# Replacements in a nanobody modelled against a DUF1801 domain-containing protein

Target, a DUF1801 domain-containing protein from Desulfotomaculum sp.: MYTKLIIDTLETLNTFDQIVVQIDQISSELRGRYMIFKARVLLLDGTNLRIYRAWKDGLEVVYNYYWLDQNNQLIIGWDNSHEVKGISTSPHHKHMGKQNIRVASDEITLANILNVIRDKILKS

Starting nanobody (VHH): QVQLQESGGGLVQAGGSLRLSCAASGRTSRISMMGWFRQAPGTEREFVAAIIVSKGNTYYADSVKGRFTISIDKAKNTVYLQMNSLKPEDTAVYYCAASDSADSDEDSVYWGQGTQVTVSS

Predicted complex (target, then binder):
């Protein structure tokens, strides 16, 4: 059921309350056979994480997790929405830096991505 | 097992207000999150609001933020949804949900039977 997937997303975010200041712009909608969930997560250092998740028939088919600085410029983006030639985890990949350089990533769960962000925020 | 019972639904004119209640009974001590979802005819259930039981943190769908308020009475194991400035697009069956974060399987989310809210123009 799609509602459990939304609840699980919110509960995952809540387990990272050390770095999560606010979650807003929350929406969910059915578009055809897809359930779409979006949210914005304001983080402790003033950066934000933009969340897009889509499920078809209970299976996650699309994710975009874009970590943005205070000027909404990309720090790291994780997504599976495009094939990326030469990357072993395709369609799973991440975007690095302002040049949007795409690299391989096995950080494919929200919890893993939040661990990466938490470590980087707390390190500084 | 957790049982949830919603009440407070009804018919109201646009611009009006309603307050929904959801009383939890059974094994309620492990409930970590309670919330509300709604389903209009021909749609899937969509998220409305949630509250973290231990901390009181609240979350709202963008479509209801500023108009709806979720709150909890821990002594009564009851969550409330105050709905103000109601619009016809708020018309739906509203479902209470409760989550046990210590249990990772499908049986960890409990649902009420739903209460109808109808907003007329």

The site comprised a helical face of the target, running from Y2 to T15, the loop residue D17, and neighbouring strands and loops that included I23, I26 and S28. The helix presented hydrophobic I6, I7 and L10 alongside charged K4, D8 and E11. In the starting model, binder framework residues F37, F47 and W111 covered the hydrophobic part, CDR3 lay near target K4 and E11, CDR1 met L10 and E11, and CDR2 reached N14, D17 and I23.

All structures and binding effects described here were computed, and none was measured. Residues are numbered sequentially along each chain, without an antibody numbering scheme. Each design was made by replacing binder residues in the running best, initially the starting nanobody, and was compared with it.

## The CDRs at target E11 and I23

Design 1 combined Y59->R in CDR2 with S99->H in CDR3, and binding to the target probably improved. R59 lay against target I23, as the tyrosine had. H99 preserved the serine's hydrogen bond to target E11 and added packing against I7 and E11, while binder M33 gained contact with I7 and F47 lost it with I6. A ring that can also donate a hydrogen bond plausibly suited this boundary between hydrophobic and acidic surface, although neither replacement was tested alone. Both were carried forward.

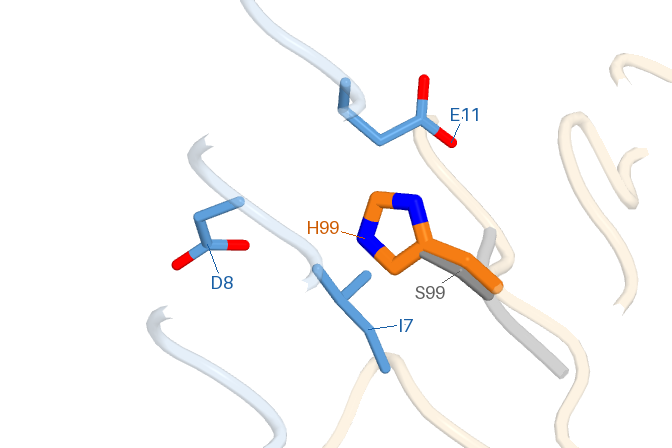
S99->H near target I7, D8 and E11, with the old side chain in gray, the new one in orange and target residues in blue. Here and below, any dashes link polar atoms that lie close in one sampled model; the discussion ignores those that don't recur across predictions.

Under S32->K in CDR1 and H99->F, the predicted affinity of design 2 moved sharply downward. Both original residues had hydrogen-bonded to target E11, and the variant could not be placed reliably on the target. Phenylalanine cannot make that bond, and lysine, despite its complementary charge, may have been too long to stand in for serine. Design 1 remained the running best.

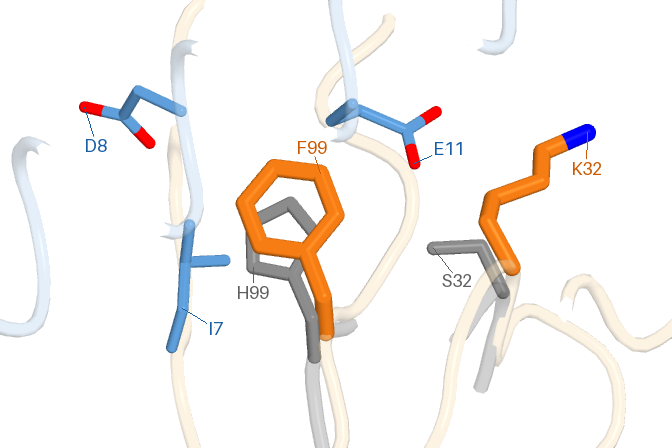
H99->F and S32->K near target I7, D8 and E11.

In terms of predicted binding, R59->F in design 3 was a step backward from the running best. Phenylalanine extended the packing from target I23 to L10 and I26, and binder V109 picked up K4. However, binder R45 lost its packing against T3, and K55 against D17. Wider hydrophobic coverage at position 59 was therefore insufficient, perhaps because it shifted the binder elsewhere. Arginine was kept.

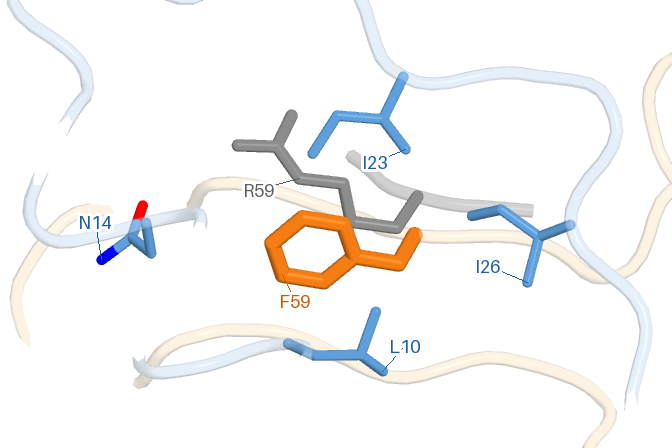
R59->F near target L10, N14, I23 and I26.

Design 4 paired M33->R in CDR1 with R59->F, and its computed binding was much weaker than that of the running best. Methionine had rested against target I7, L10 and E11, whereas this variant yielded no dependable complex. Since R59->F alone had been less damaging, the additional loss pointed to R33. Its long, charged side chain was probably ill-suited to I7 and L10, even with E11 nearby. The pair was dropped.

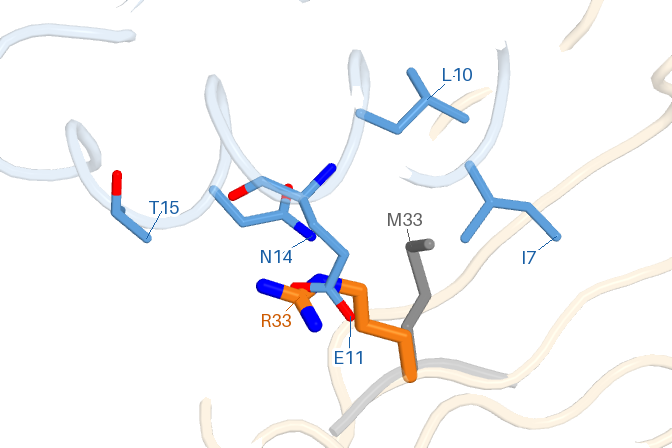
M33->R near target I7, L10, E11, N14 and T15, with the variant laid onto the earlier design's pose.

With M33->Y and R59->N, the modelled affinity of design 5 was seemingly far lower than that of the running best. The binding mode was uncertain, so no new contacts could be assigned. A rigid tyrosine may not have fitted where methionine met the target helix, and a short asparagine may not have reached target I23. Neither was retained.

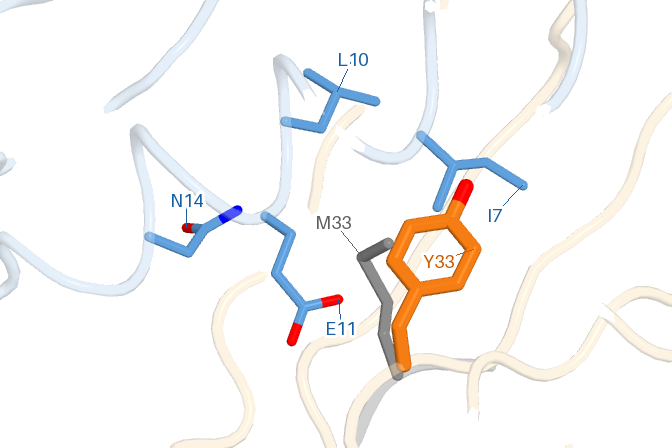
M33->Y near target I7, L10, E11 and N14.

## The helical face from target K4 to N14

For design 6, carrying I52->L in CDR2 and S108->D in CDR3, binding probably deteriorated. L52 sat against target N14, like the isoleucine before it. S108 had only grazed target K4, whereas D108 formed a salt bridge with it but also came close to the like-charged D8. Repulsion may have offset the new ion pair, though a cost from L52 could not be excluded. The running best was unchanged.

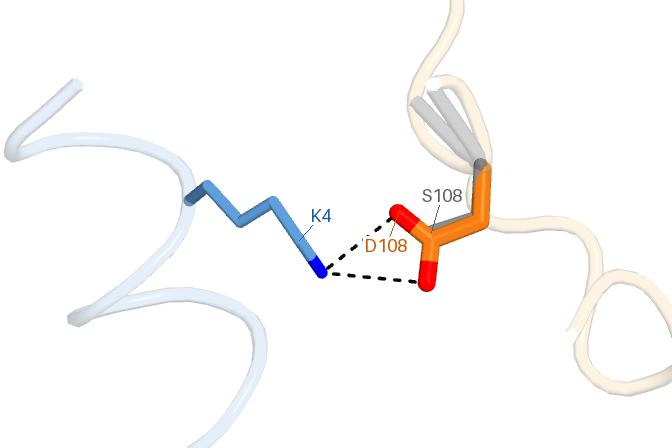
S108->D beside target K4.

Under M33->L and H99->Y, the computed affinity of design 7 moved downward. Leucine retained contact with target E11 but lacked the methionine's packing on I7 and L10. Tyrosine covered I7 and E11 without the histidine's hydrogen bond to E11. Either loss could have accounted for the result, and the pair was set aside.

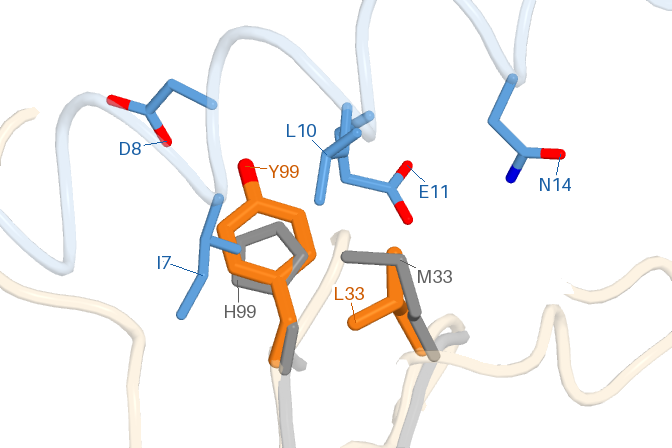
H99->Y and M33->L near target I7, D8, L10, E11 and N14.

Design 8, with S32->K and I52->L, was predicted to be a large step backward from the running best. The original residues had engaged target E11 and N14, respectively, but the variant had no well-defined position on the target. L52 had been compatible with a defined complex in design 6, whereas both K32 designs lacked one, making lysine the likelier cause. Neither replacement was adopted.

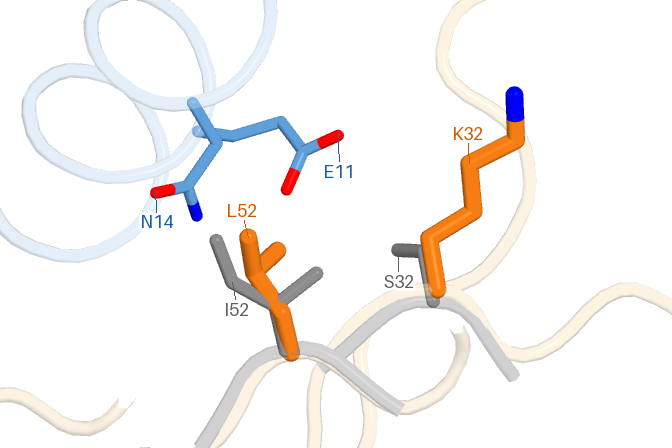
I52->L and S32->K near target E11 and N14.

Design 9 introduced K55->G in CDR2 and V109->L in CDR3, and its modelled binding was far weaker than that of the running best. Glycine removed the side chain that had formed a salt bridge with target D17, while leucine altered the shape of a residue resting on I7. Without a trustworthy model of the complex, these effects could not be distinguished. K55 and V109 stayed.

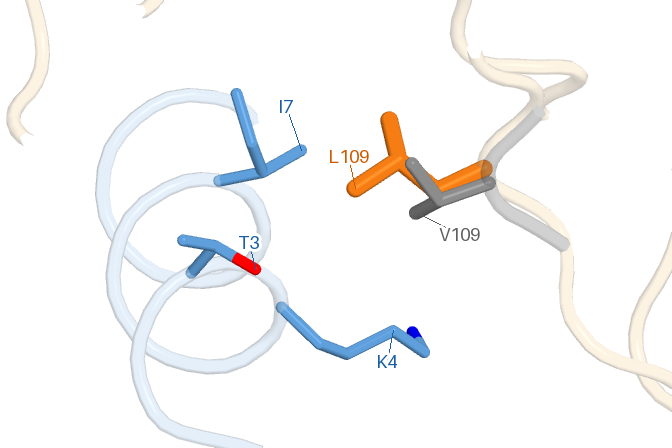
V109->L near target T3, K4 and I7.

With R59->Y and H99->Y, the predicted affinity of design 10 was lower than that of the running best. Position 59 still contacted target I23. Y99 packed against I7 and E11 but hydrogen-bonded to D8 instead of E11, while binder M33 lost I7 and V109 gained K4. As in design 7, tyrosine seemed unable to reproduce the histidine's bonding geometry, though its effect was not isolated. Design 1 still stood.

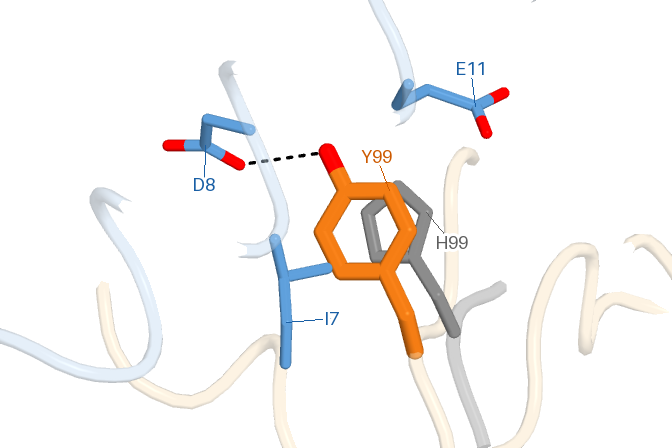
H99->Y near target I7, D8 and E11.

For design 11, the V109->I variant, binding probably improved. In the running best, valine had packed against target I7, and isoleucine reached K4 as well, although binder M33 lost its I7 contact. The extra carbon plausibly filled space beside the aliphatic part of K4 while preserving valine's β-branched shape. This replacement was carried forward.

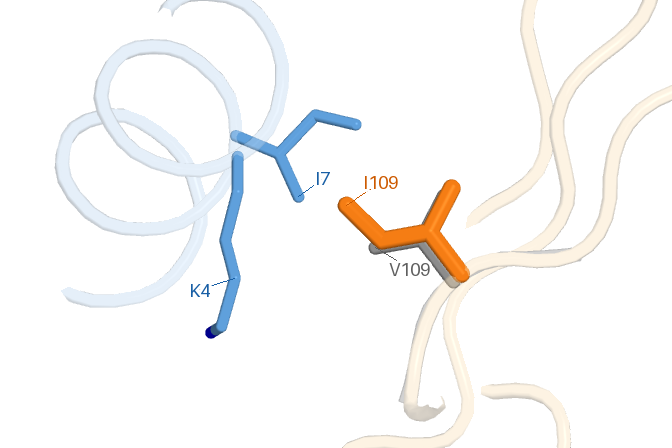
V109->I near target K4 and I7.

## CDR2 at target N14 and the CDR1 and CDR3 contacts

Under S32->T and R59->H, the predicted affinity of design 12 moved steeply downward. T32 maintained the hydrogen bond to target E11. H59 packed against I23 and I26 but lacked a hydrogen bond to N14 that R59 made in design 11. These modest differences did not readily explain so large a decline. Design 11 remained the running best.

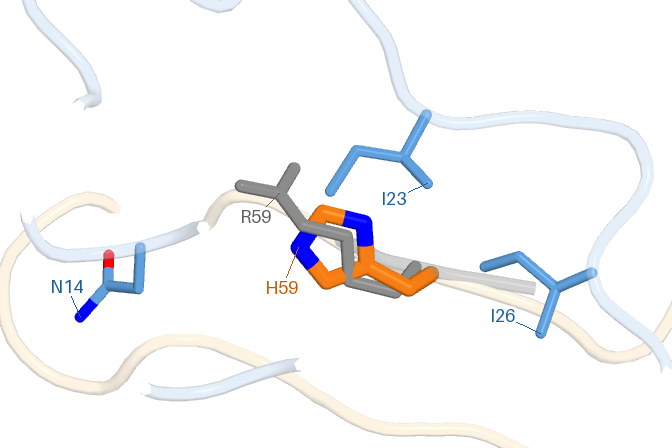
R59->H near target N14, I23 and I26.

In terms of computed binding, R59->Y with S108->G in design 13 was an improvement over the running best. The restored tyrosine gave up the arginine's hydrogen bond to target N14 but packed against L10 as well as I23. G108 made no persistent target contact, where serine had merely brushed K4. Binder M33 regained I7, F47 regained I6, and R45 exchanged packing on T3 for a backbone hydrogen bond to Y2.

Glycine may have let CDR3 settle differently against the helix. R59->Y had also appeared in the weaker design 10, so any benefit could not be assigned to it alone. Both replacements were retained.

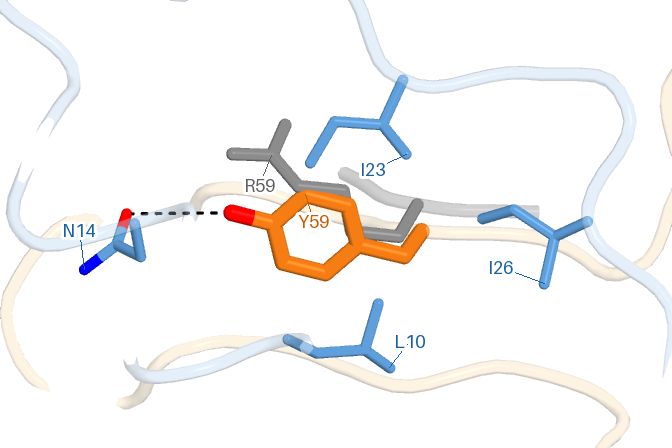
R59->Y near target L10, N14, I23 and I26.

Design 14 carried M33->H and H99->Q, and its predicted binding was much weaker than that of the running best. Both original residues had packed against target I7 and E11, with H99 also hydrogen-bonding to E11, and no credible binding mode emerged for the variant. Histidine may have been too polar or rigid at position 33, and glutamine lacked a ring to cover I7. The pair was discarded.

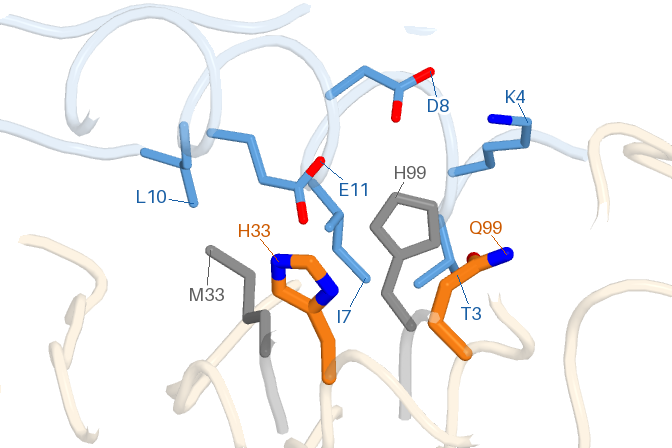
H99->Q and M33->H near target T3, K4, I7, D8, L10 and E11.

With M33->L and N57->D in CDR2, the modelled affinity of design 15 was seemingly higher than that of the running best. Leucine lost contact with target L10 but, unlike in design 7, held I7 as well as E11. D57 preserved the asparagine's hydrogen bond to target N14, and binder K55 gained packing and a hydrogen bond there. The aspartate may have helped orient K55, but the individual contributions were unresolved. Both replacements were carried forward.

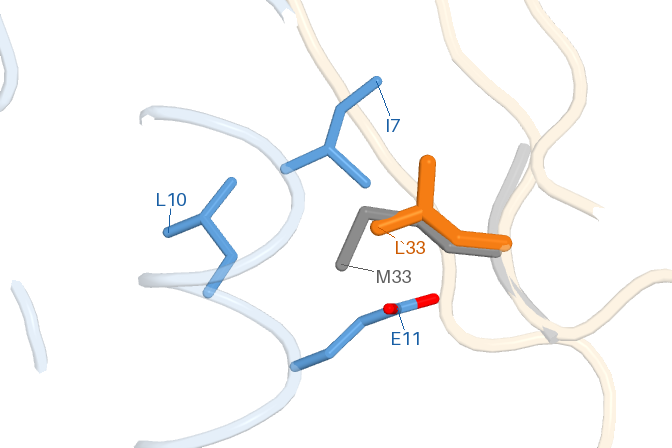
M33->L near target I7, L10 and E11.

For design 16, with S32->N and H99->D, binding probably deteriorated. N32 still hydrogen-bonded to target E11. D99 retained contact with I7 and formed a salt bridge with K4, but lost the histidine's interactions with E11 and placed a negative charge near both D8 and E11. Binder D107 also lost its packing against K4. As in design 6, repulsion may have outweighed the salt bridge, and the pair was not kept.

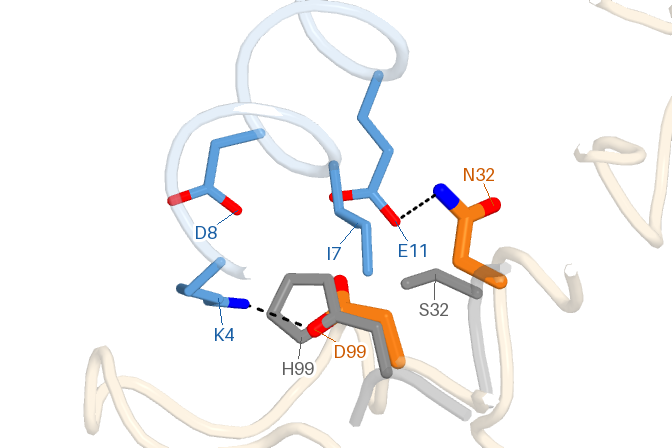
H99->D and S32->N near target K4, I7, D8 and E11.

## The interface as a whole

Design 15 was the overall best, with a confidently modelled interface and predicted binding far stronger than that of the starting nanobody. It carried M33->L, N57->D, S99->H, S108->G and V109->I, with position 59 returned to tyrosine. In its model, Y59 also hydrogen-bonded to target N14.

Final nanobody: QVQLQESGGGLVQAGGSLRLSCAASGRTSRISLMGWFRQAPGTEREFVAAIIVSKGDTYYADSVKGRFTISIDKAKNTVYLQMNSLKPEDTAVYYCAAHDSADSDEDGIYWGQGTQVTVSS

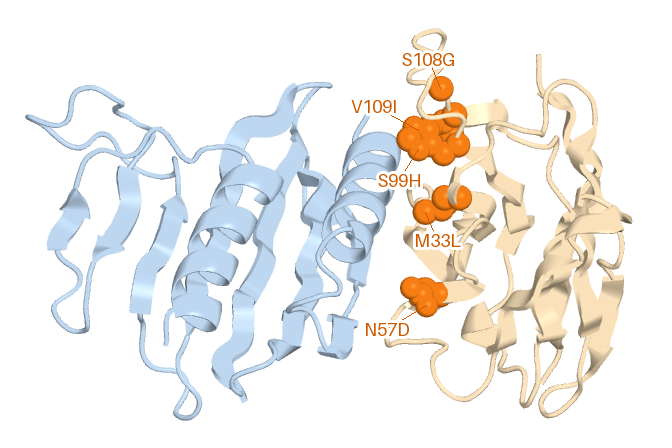
The whole final complex, with the target in pale blue, the binder in pale orange and side chains that differ from the start as orange spheres.

The predictions favored hydrophobic coverage of the target helix, bordered by well-placed polar groups. Binder F37, F47 and W111 together covered target T3, I6, I7, L10 and I26, and backbone hydrogen bonds linked binder R45, F47 and D62 to target Y2, S28 and I26, respectively. These framework positions were never varied.

Around target I7 and E11, the models favored a small serine at binder position 32, an aliphatic methionine or leucine at 33, and histidine at 99 for combined packing and hydrogen bonding. Isoleucine at 109 suited target K4 and I7, with glycine accepted at 108. In CDR2, the preferred arrangement set I52, K55, D57 and Y59 around target N14, with K55 pairing with D17 and Y59 covering L10 and I23.

The predictions disfavored designs with larger residues at 32, charged or aromatic residues at 33, loss of the bond from position 99 to target E11, or an aspartate that reached target K4 while approaching D8 or E11. Most of these preferences were inferred from paired replacements, and V109->I was the only predicted gain from a single replacement.